# Substitutions in a nanobody against molybdopterin synthase

The target was the molybdopterin synthase catalytic subunit from Bacteroidota.

Target sequence: MIHIDLTDQPIDVAAALRTVEDDGAGAINTFIGAVRNKSTGRPVVRLEYEAYDSMALHQLRKVAEQAVEQWPMLKKVTVIHRKGTLYIGDVAVVVAVSTPHRAESFAACQYIIDTLKQVVTIWKKEFYEDGDVWVAAHP

Starting nanobody, numbered sequentially along the chain: QVQLVESGGGLVQPRGSLRLSCAASGFTVSEGFMSWYRQAPGKEREMVSTITPSLSIINYSDSVKGRFTISRDNAKNTVYLHMNSLKPEDTAVYYCNAFGVAGNPWGQGTQVTVSS

In silico complex, binder last:
């Protein structure tokens, strides 16, 4: 029902969407987070994501489990987060959910991405064109 | 022509051991969430164990934790279930599955019977 991965390889979005297919699901919803060419008004050349793997995986699974508690009709949930070095256009995170009907798919998908951004300890470094580096002060 | 073929099932004594194999063709076992499920007569199919594409994450159901070990051999394109300390309650048809691969394929199943 719940699939979680933390990977240093490119995320296959089509594969992630396949993981939530279910004969009882009339709706699939997804959030795809990609690296933008700007952050805080400055051109970004690359990102690096760093994590303590066991903690991040536990937190990602816990967020998905909390979503299933709130929306018991969820059929399948997949969360894949990339770590390591990412360039502009690379996919950093995929959230995919399947539900019998569309309303819950939107609600659960939004809950998962919003919550994981608040609680999961994956640190981001941004590297700018001018050689400056910004590091998140905390997870 | 994505396919999974299980083997290694059979009749075993209580406290015995078996190794199940799941040979994949048409895709690489590192591309999917590779899982073992089982179904006892009159019961719903249940997850036994899953290994993620990233290699590092393995999940077990509480009923098999400590007794069963899932592993993946990329060179042989095969996933294994090492079953130790078998109990009559482990009697079921065991299925291999790949989520995230085209068709989310299932194998045909292999029967494990623990005598009692």
């Amino acid at each position: 029902m719940i699939h979680i991965d933390l990977t240093d390889q490119p995320i296959d979005v089509a594969a992630a969407l396949r993981t939530v297919e279910d004969d009882g699901a009339g709706a699939i919803n997804t959030f795809i987070g990609a690296v933008r060419n700007k952050s805080t008004g400055r051109p970004v050349v690359r990102l690096e994501y760093e994590a303590y793997d066991s903690m991040a995986l536990h937190q990602l699974r816990k967020v998905a489990e909390q979503a299933v508690e709130q929306w018991p009709m969820l059929k399948k949930v997949t969360v894949i987060h990339r770590k390591g070095t990412l360039y502009i256009g690379d996919v950093a995170v995929v959230v995919a959910v399947s539900t019998p009907h569309r309303a819950e798919s939107f609600a659960a998908c939004q809950y998962i991405i919003d919550t994981l951004k608040q609680v999961v300890t994956i640190w981001k470094k941004e590297f700018y064109e001018d050689g400056d580096v910004w590091v998140a002060a905390h997870p | 022509q994505v396919q999974l073929v299980e083997s290694g099932g059979g009749l075993v004594q209580p406290r015995g051991s078996l190794r199940l194999s799941c040979a994949a063709s048409g895709f690489t076992v590192s591309e999917g969430f590779m899982s073992w499920y089982r179904q006892a007569p009159g019961k719903e199919r249940e997850m036994v164990s899953t290994i993620t594409p990233s290699l590092s994450i393995i999940n077990y159901s509480d009923s098999v934790k400590g007794r069963f070990t899932i592993s993946r051999d990329n060179a042989k394109n095969t996933v294994y279930l090492h079953m130790n300390s078998l109990k009559p309650e482990d009697t079921a048809v065991y299925y291999c599955n790949a989520f995230g691969v085209a068709g989310n394929p299932w194998g045909q199943g292999t029967q494990v019977t623990v005598s009692s």

All structures and binding changes here were computed predictions, and none was measured.

## Trial 1: F33W, V101A, N104K

The nanobody's F33, in CDR1, lay against the target's strand residues H3, I4 and D5 and helix residue T19. In CDR3, V101 grazed target R18, and N104 hydrogen-bonded to its backbone. Relative to the starting design, the first parent, F33W with V101A and N104K probably bound far worse. The variant could not be placed reliably on the target. Tryptophan may have crowded the strand, or lysine lost the backbone bond.

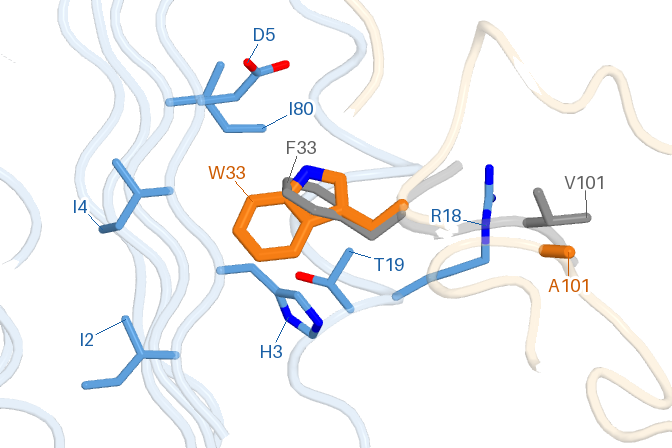
F33W and V101A overlaid on the parent's pose, with old side chains gray, new ones orange and target residues, including H3, D5 and R18, blue. Here and below, any dashes link polar atoms that lie close in one sampled model; some don't hold up in repeat predictions, and the text doesn't count them.

## Trial 2: P53L, G100F, V101L

P53, in CDR2, brushed target D5, while G100 used its backbone to hydrogen-bond to target R18, which V101 skimmed. The predicted verdict on P53L, G100F and V101L was strongly detrimental. No dependable binding mode emerged. Glycine allows close approaches and unusual backbone angles, so a ring there could have disturbed the bond to R18.

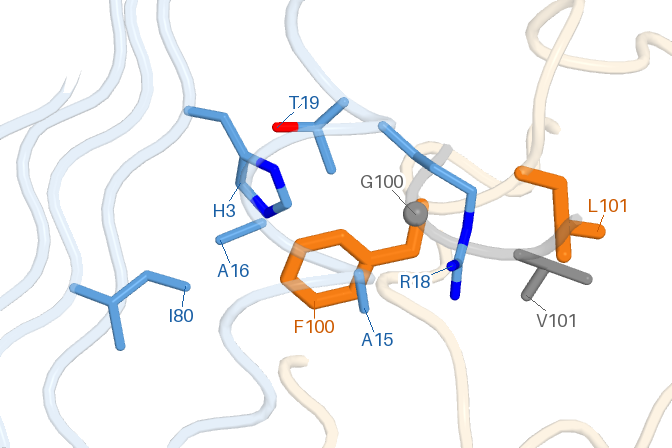
G100F and V101L near target A15, R18 and T19.

## Trial 3: F33P, N59A, V101I

F33 covered the target's H3–D5 stretch and T19, whereas N59 in CDR2 and V101 only just reached target R61 and R18, respectively. With F33P, N59A and V101I, the nanobody was expected to grip far more loosely than the parent. Its position became uncertain. Proline was a plausible culprit, since it removed the aromatic surface and constrained the backbone.

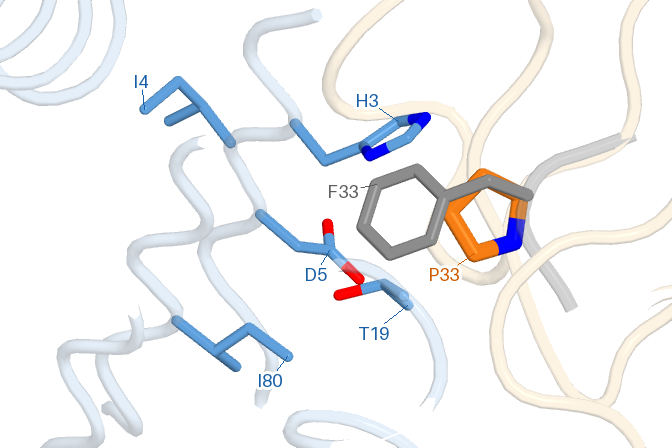
F33P overlaid on the parent's pose, beside target H3, I4, D5 and T19.

## Trial 4: F33W, N59S, F99Y

F33 and CDR3's F99 both leaned on target H3, and N59 lay at the fringe of target R61. Versus the parent, F33W with N59S and F99Y bound much worse in the prediction. No trustworthy complex resulted. Enlarging both rings may have overfilled the space around H3, though neither change was tested alone.

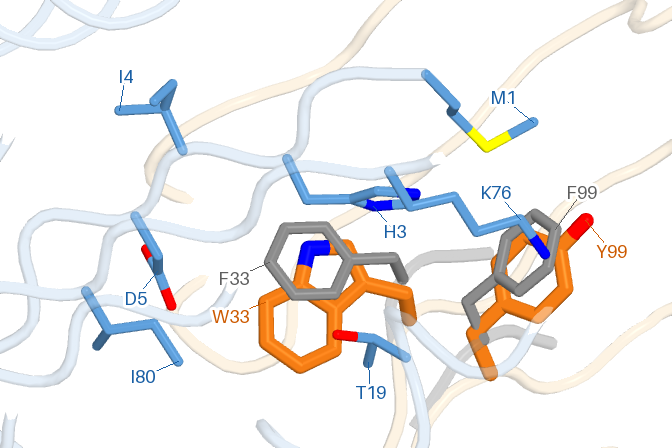
F33W and F99Y near target H3, T19 and K76.

## Trial 5: S54N, F99Y, V101D

S54, in CDR2, hydrogen-bonded to target D5 through both backbone and side chain and rested against T7. F99 met target H3, and V101 grazed R18. Together, S54N, F99Y and V101D were predicted to reduce affinity. The arrangement was unresolved, leaving no evidence of a salt bridge from D101 to target R18. Asparagine may have been too long to reproduce serine's bonds.

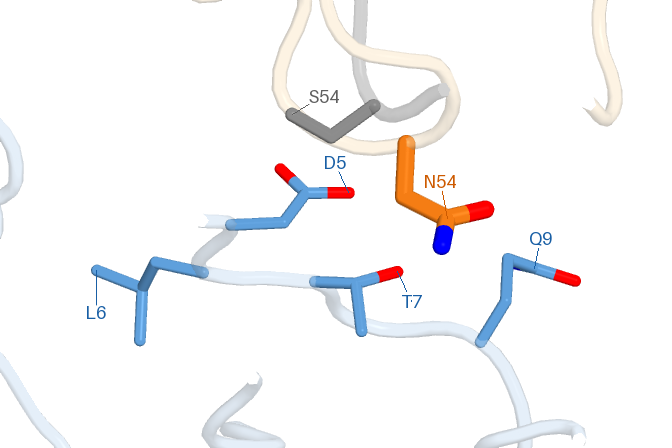
S54N overlaid on the parent's pose, beside target D5, L6 and T7.

## Trial 6: T52A, V101K

T52, in CDR2, hydrogen-bonded to target D5, and V101 sat at the edge of target R18. After T52A and V101K, the computed affinity was far lower. The nanobody had no well-defined placement. Alanine lacked a hydroxyl for the carboxylate, and lysine brought positive charge near an arginine, so either could have hurt.

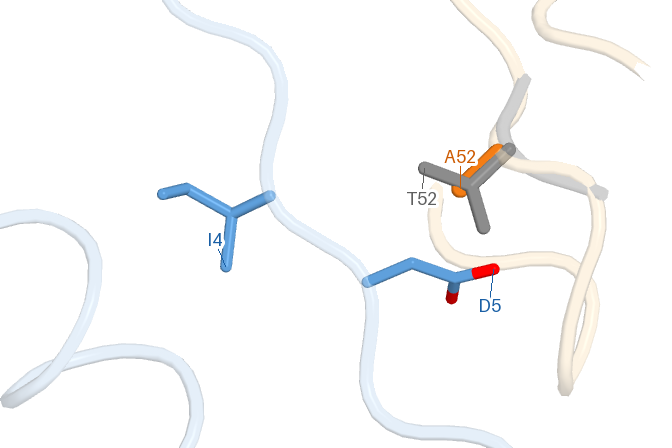
T52A overlaid on the parent's pose, beside target I4 and D5.

## Trial 7: F33W, P53R, G100Y

F33 rested on the target's strand and T19, P53 brushed D5, and the G100 backbone bonded to R18. Relative to the parent, F33W, P53R and G100Y together probably bound far worse. No credible orientation was found. All three added bulk, which may have outweighed any attraction between the new arginine and target D5.

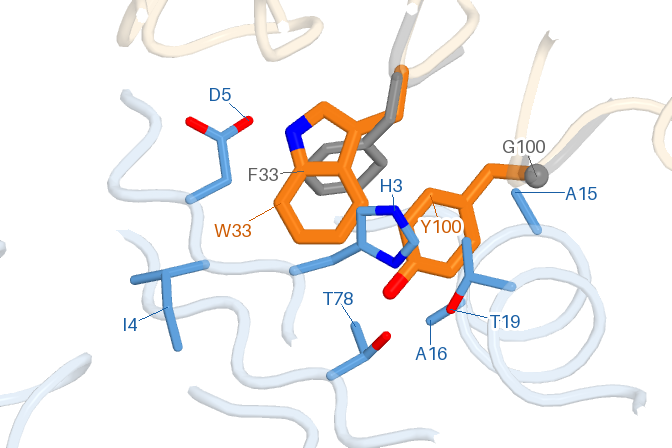
F33W and G100Y overlaid on the parent's pose, near target H3, D5, A15 and T19.

## Trial 8: S54V, I57L, N104H

S54 bonded to target D5, the nanobody's I57 in CDR2 touched the target's helical L57, and N104 bonded to the R18 backbone. The combination of S54V, I57L and N104H was computed to be strongly detrimental. New contacts could not be assigned. Valine could not replace serine's hydroxyl, and histidine may not have matched asparagine's bonding geometry.

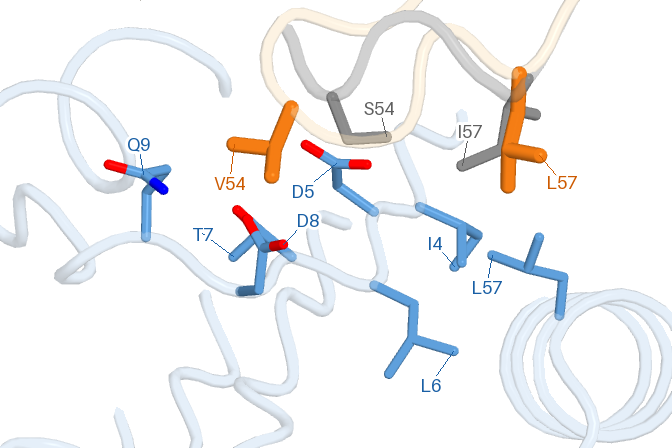
I57L and S54V overlaid on the parent's pose, near target D5, T7 and L57.

## Trial 9: P53Y, F99D

P53 made glancing contact with target D5, and F99 sat against target H3. Once P53Y and F99D were made, the predicted grip was looser than the parent's. The docking was again uncertain. Aspartate put a small, charged group where a hydrophobic one had been, which plausibly weakened the packing, although the bulky tyrosine could also have contributed.

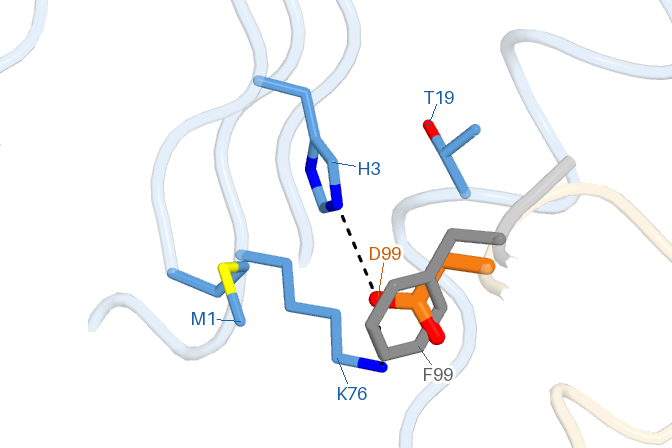
F99D near target M1, H3, T19 and K76.

## Trial 10: P53G, S54D, A102E

P53 skimmed target D5, S54 hydrogen-bonded to it, and A102 in CDR3 just reached target R18. Versus the parent, P53G with S54D and A102E was modelled as binding much worse. The complex had no reliable geometry. Aspartate at 54 would have set one carboxylate against another, and glycine may have loosened the loop.

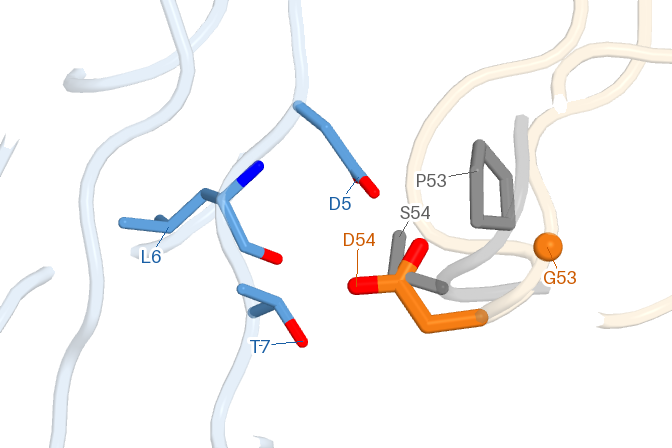
S54D and P53G overlaid on the parent's pose, beside target D5, L6 and T7.

## Trial 11: F33Q, I57R

F33 spanned target H3, I4, D5 and T19, and the nanobody's I57 leaned on target L57. F33Q with I57R was predicted to reduce affinity sharply. The placement was too doubtful to read contacts from. Both substitutions traded hydrophobic side chains for flexible, polar ones, and arginine might also have been repelled by target R61.

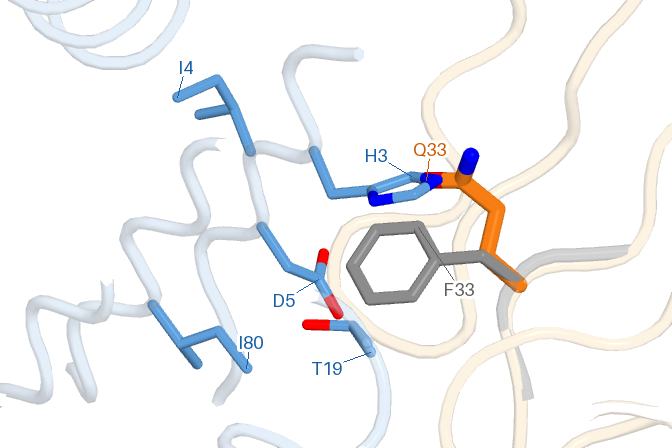
F33Q overlaid on the parent's pose, beside target H3, I4, D5 and T19.

## Trial 12: T52S, I57F, A102R

T52 hydrogen-bonded to target D5, I57 touched target L57, and A102 grazed R18. After T52S, I57F and A102R, the predicted affinity was far higher, and this variant became the parent.

S52 kept the bond to D5 and also nestled against it. F57 lay on target I4 and R61, bridging strand and helix, while R102 still only brushed R18. Elsewhere, the nanobody's P53 closed onto D5, S56 gained a hydrogen bond to D5, and framework M47 met target M1. A smaller hydroxyl-bearing residue and a broader hydrophobic ring may have seated CDR2 more snugly, but no substitution could be credited alone.

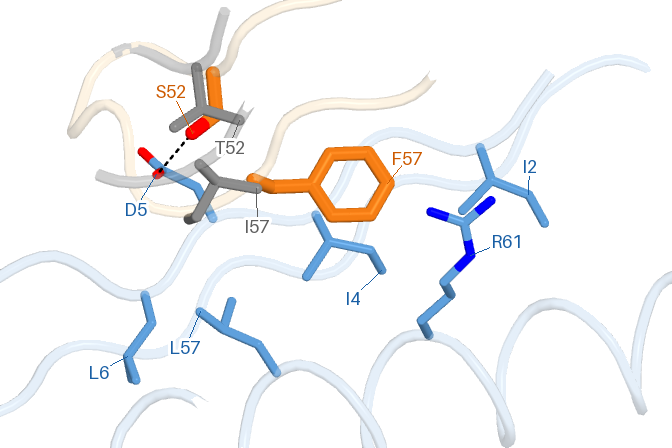
I57F and T52S near target I4, D5, L57 and R61.

## Trial 13: S56G, I58T, R102S

In the new parent, S56 hydrogen-bonded to target D5 and the L6 backbone and touched target L57. Its CDR2 neighbour I58 grazed target R61, and R102 grazed R18. Relative to that parent, S56G with I58T and R102S probably bound far worse. The binding mode became indeterminate. Losing the S56 hydroxyl seemed the likeliest cause, since the other two residues had made only marginal contact.

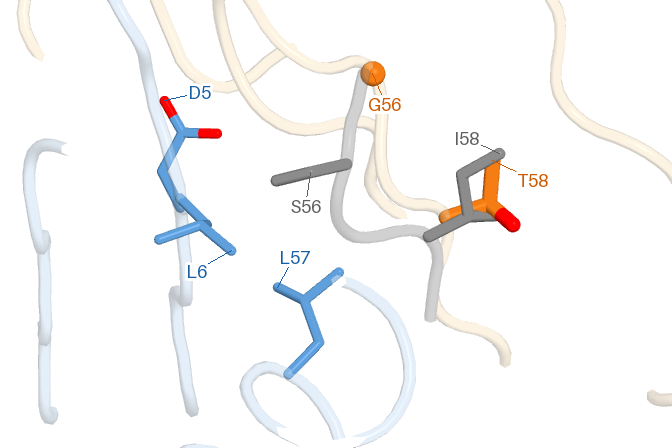
S56G and I58T overlaid on the parent's pose, near target D5, L6 and L57.

## Trial 14: G32A, F99L

G32, in CDR1, had no persistent target contact, while F99 now lay against target H3, T19 and K76. The predicted verdict on G32A with F99L was beneficial, and both were carried into the next parent.

L99 kept the same partners, A32 made no lasting contact, and the nanobody's M47 lost touch with target M1. The contacts did not explain the gain. Leucine may have fitted better while staying hydrophobic, or alanine may have steadied CDR1 next to F33.

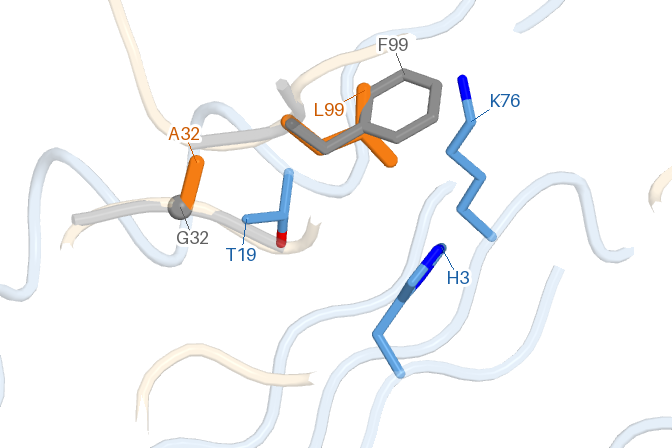
F99L and G32A near target H3, T19 and K76.

## Trial 15: S30T, L55S

S30, in CDR1, made no consistent contact with the target, and L55 in CDR2 only skimmed target D5. With S30T and L55S, the nanobody was expected to grip about as tightly as the parent, which was retained. T30 stayed clear and S55 still skimmed D5, while the nanobody's L99 lost its contact with target K76. Both substituted side chains probably lay too far out to matter much.

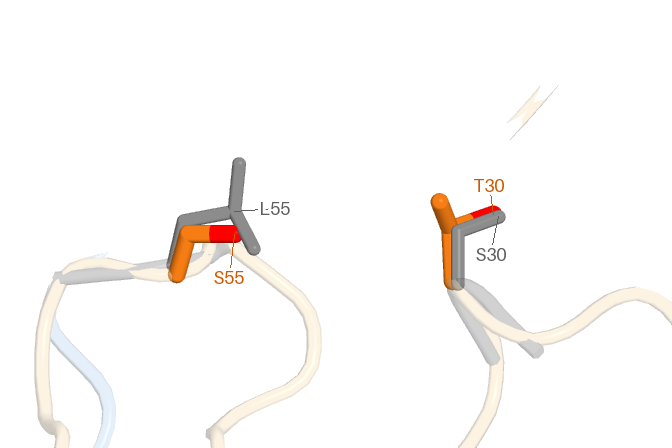
L55S and S30T, with no target residue close enough to be drawn.

## The final design

The best design came from trial 14 and carried G32A, T52S, I57F, F99L and A102R. It was predicted to bind far better than the start, with a confidently modelled interface.

Final sequence: QVQLVESGGGLVQPRGSLRLSCAASGFTVSEAFMSWYRQAPGKEREMVSTISPSLSFINYSDSVKGRFTISRDNAKNTVYLHMNSLKPEDTAVYYCNALGVRGNPWGQGTQVTVSS

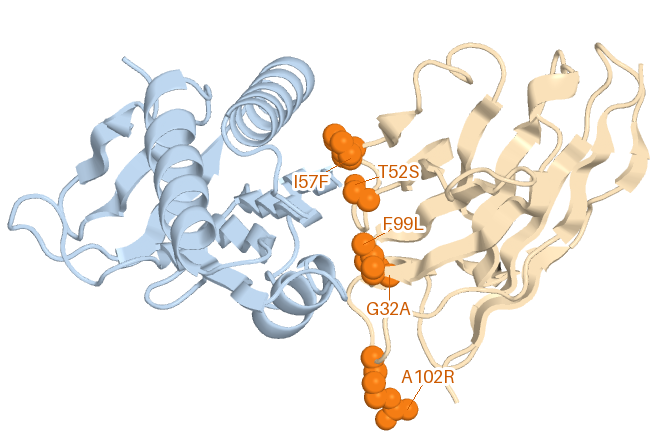
The final complex, with the target pale blue, the nanobody pale orange and side chains that differ from the start as orange spheres.

## What this target wants from a binder

The predictions favored small hydroxyl side chains around target D5. The nanobody's S52, S54 and S56 all hydrogen-bonded to it, with P53 pressed alongside, and S54 and S56 also bonded to the target's L6 backbone.

Hydrophobic side chains flanked this polar centre. Phenylalanine at 33 covered target H3, I4, D5 and T19, phenylalanine at 57 met I4 and R61, and leucine at 99 met H3, T19 and K76. At the edges, the nanobody's N59 hydrogen-bonded to target R61, the G100 backbone to R18, and N104 to the R18 backbone.

The predictions disfavored variants that replaced F33 or N104, removed a hydroxyl at 52, 54 or 56, put an aromatic ring at 100, or placed charge at 54, 57 or 99. Modest changes at 30 and 55 were tolerated. Because every trial combined substitutions, these preferences remained inferences about individual positions.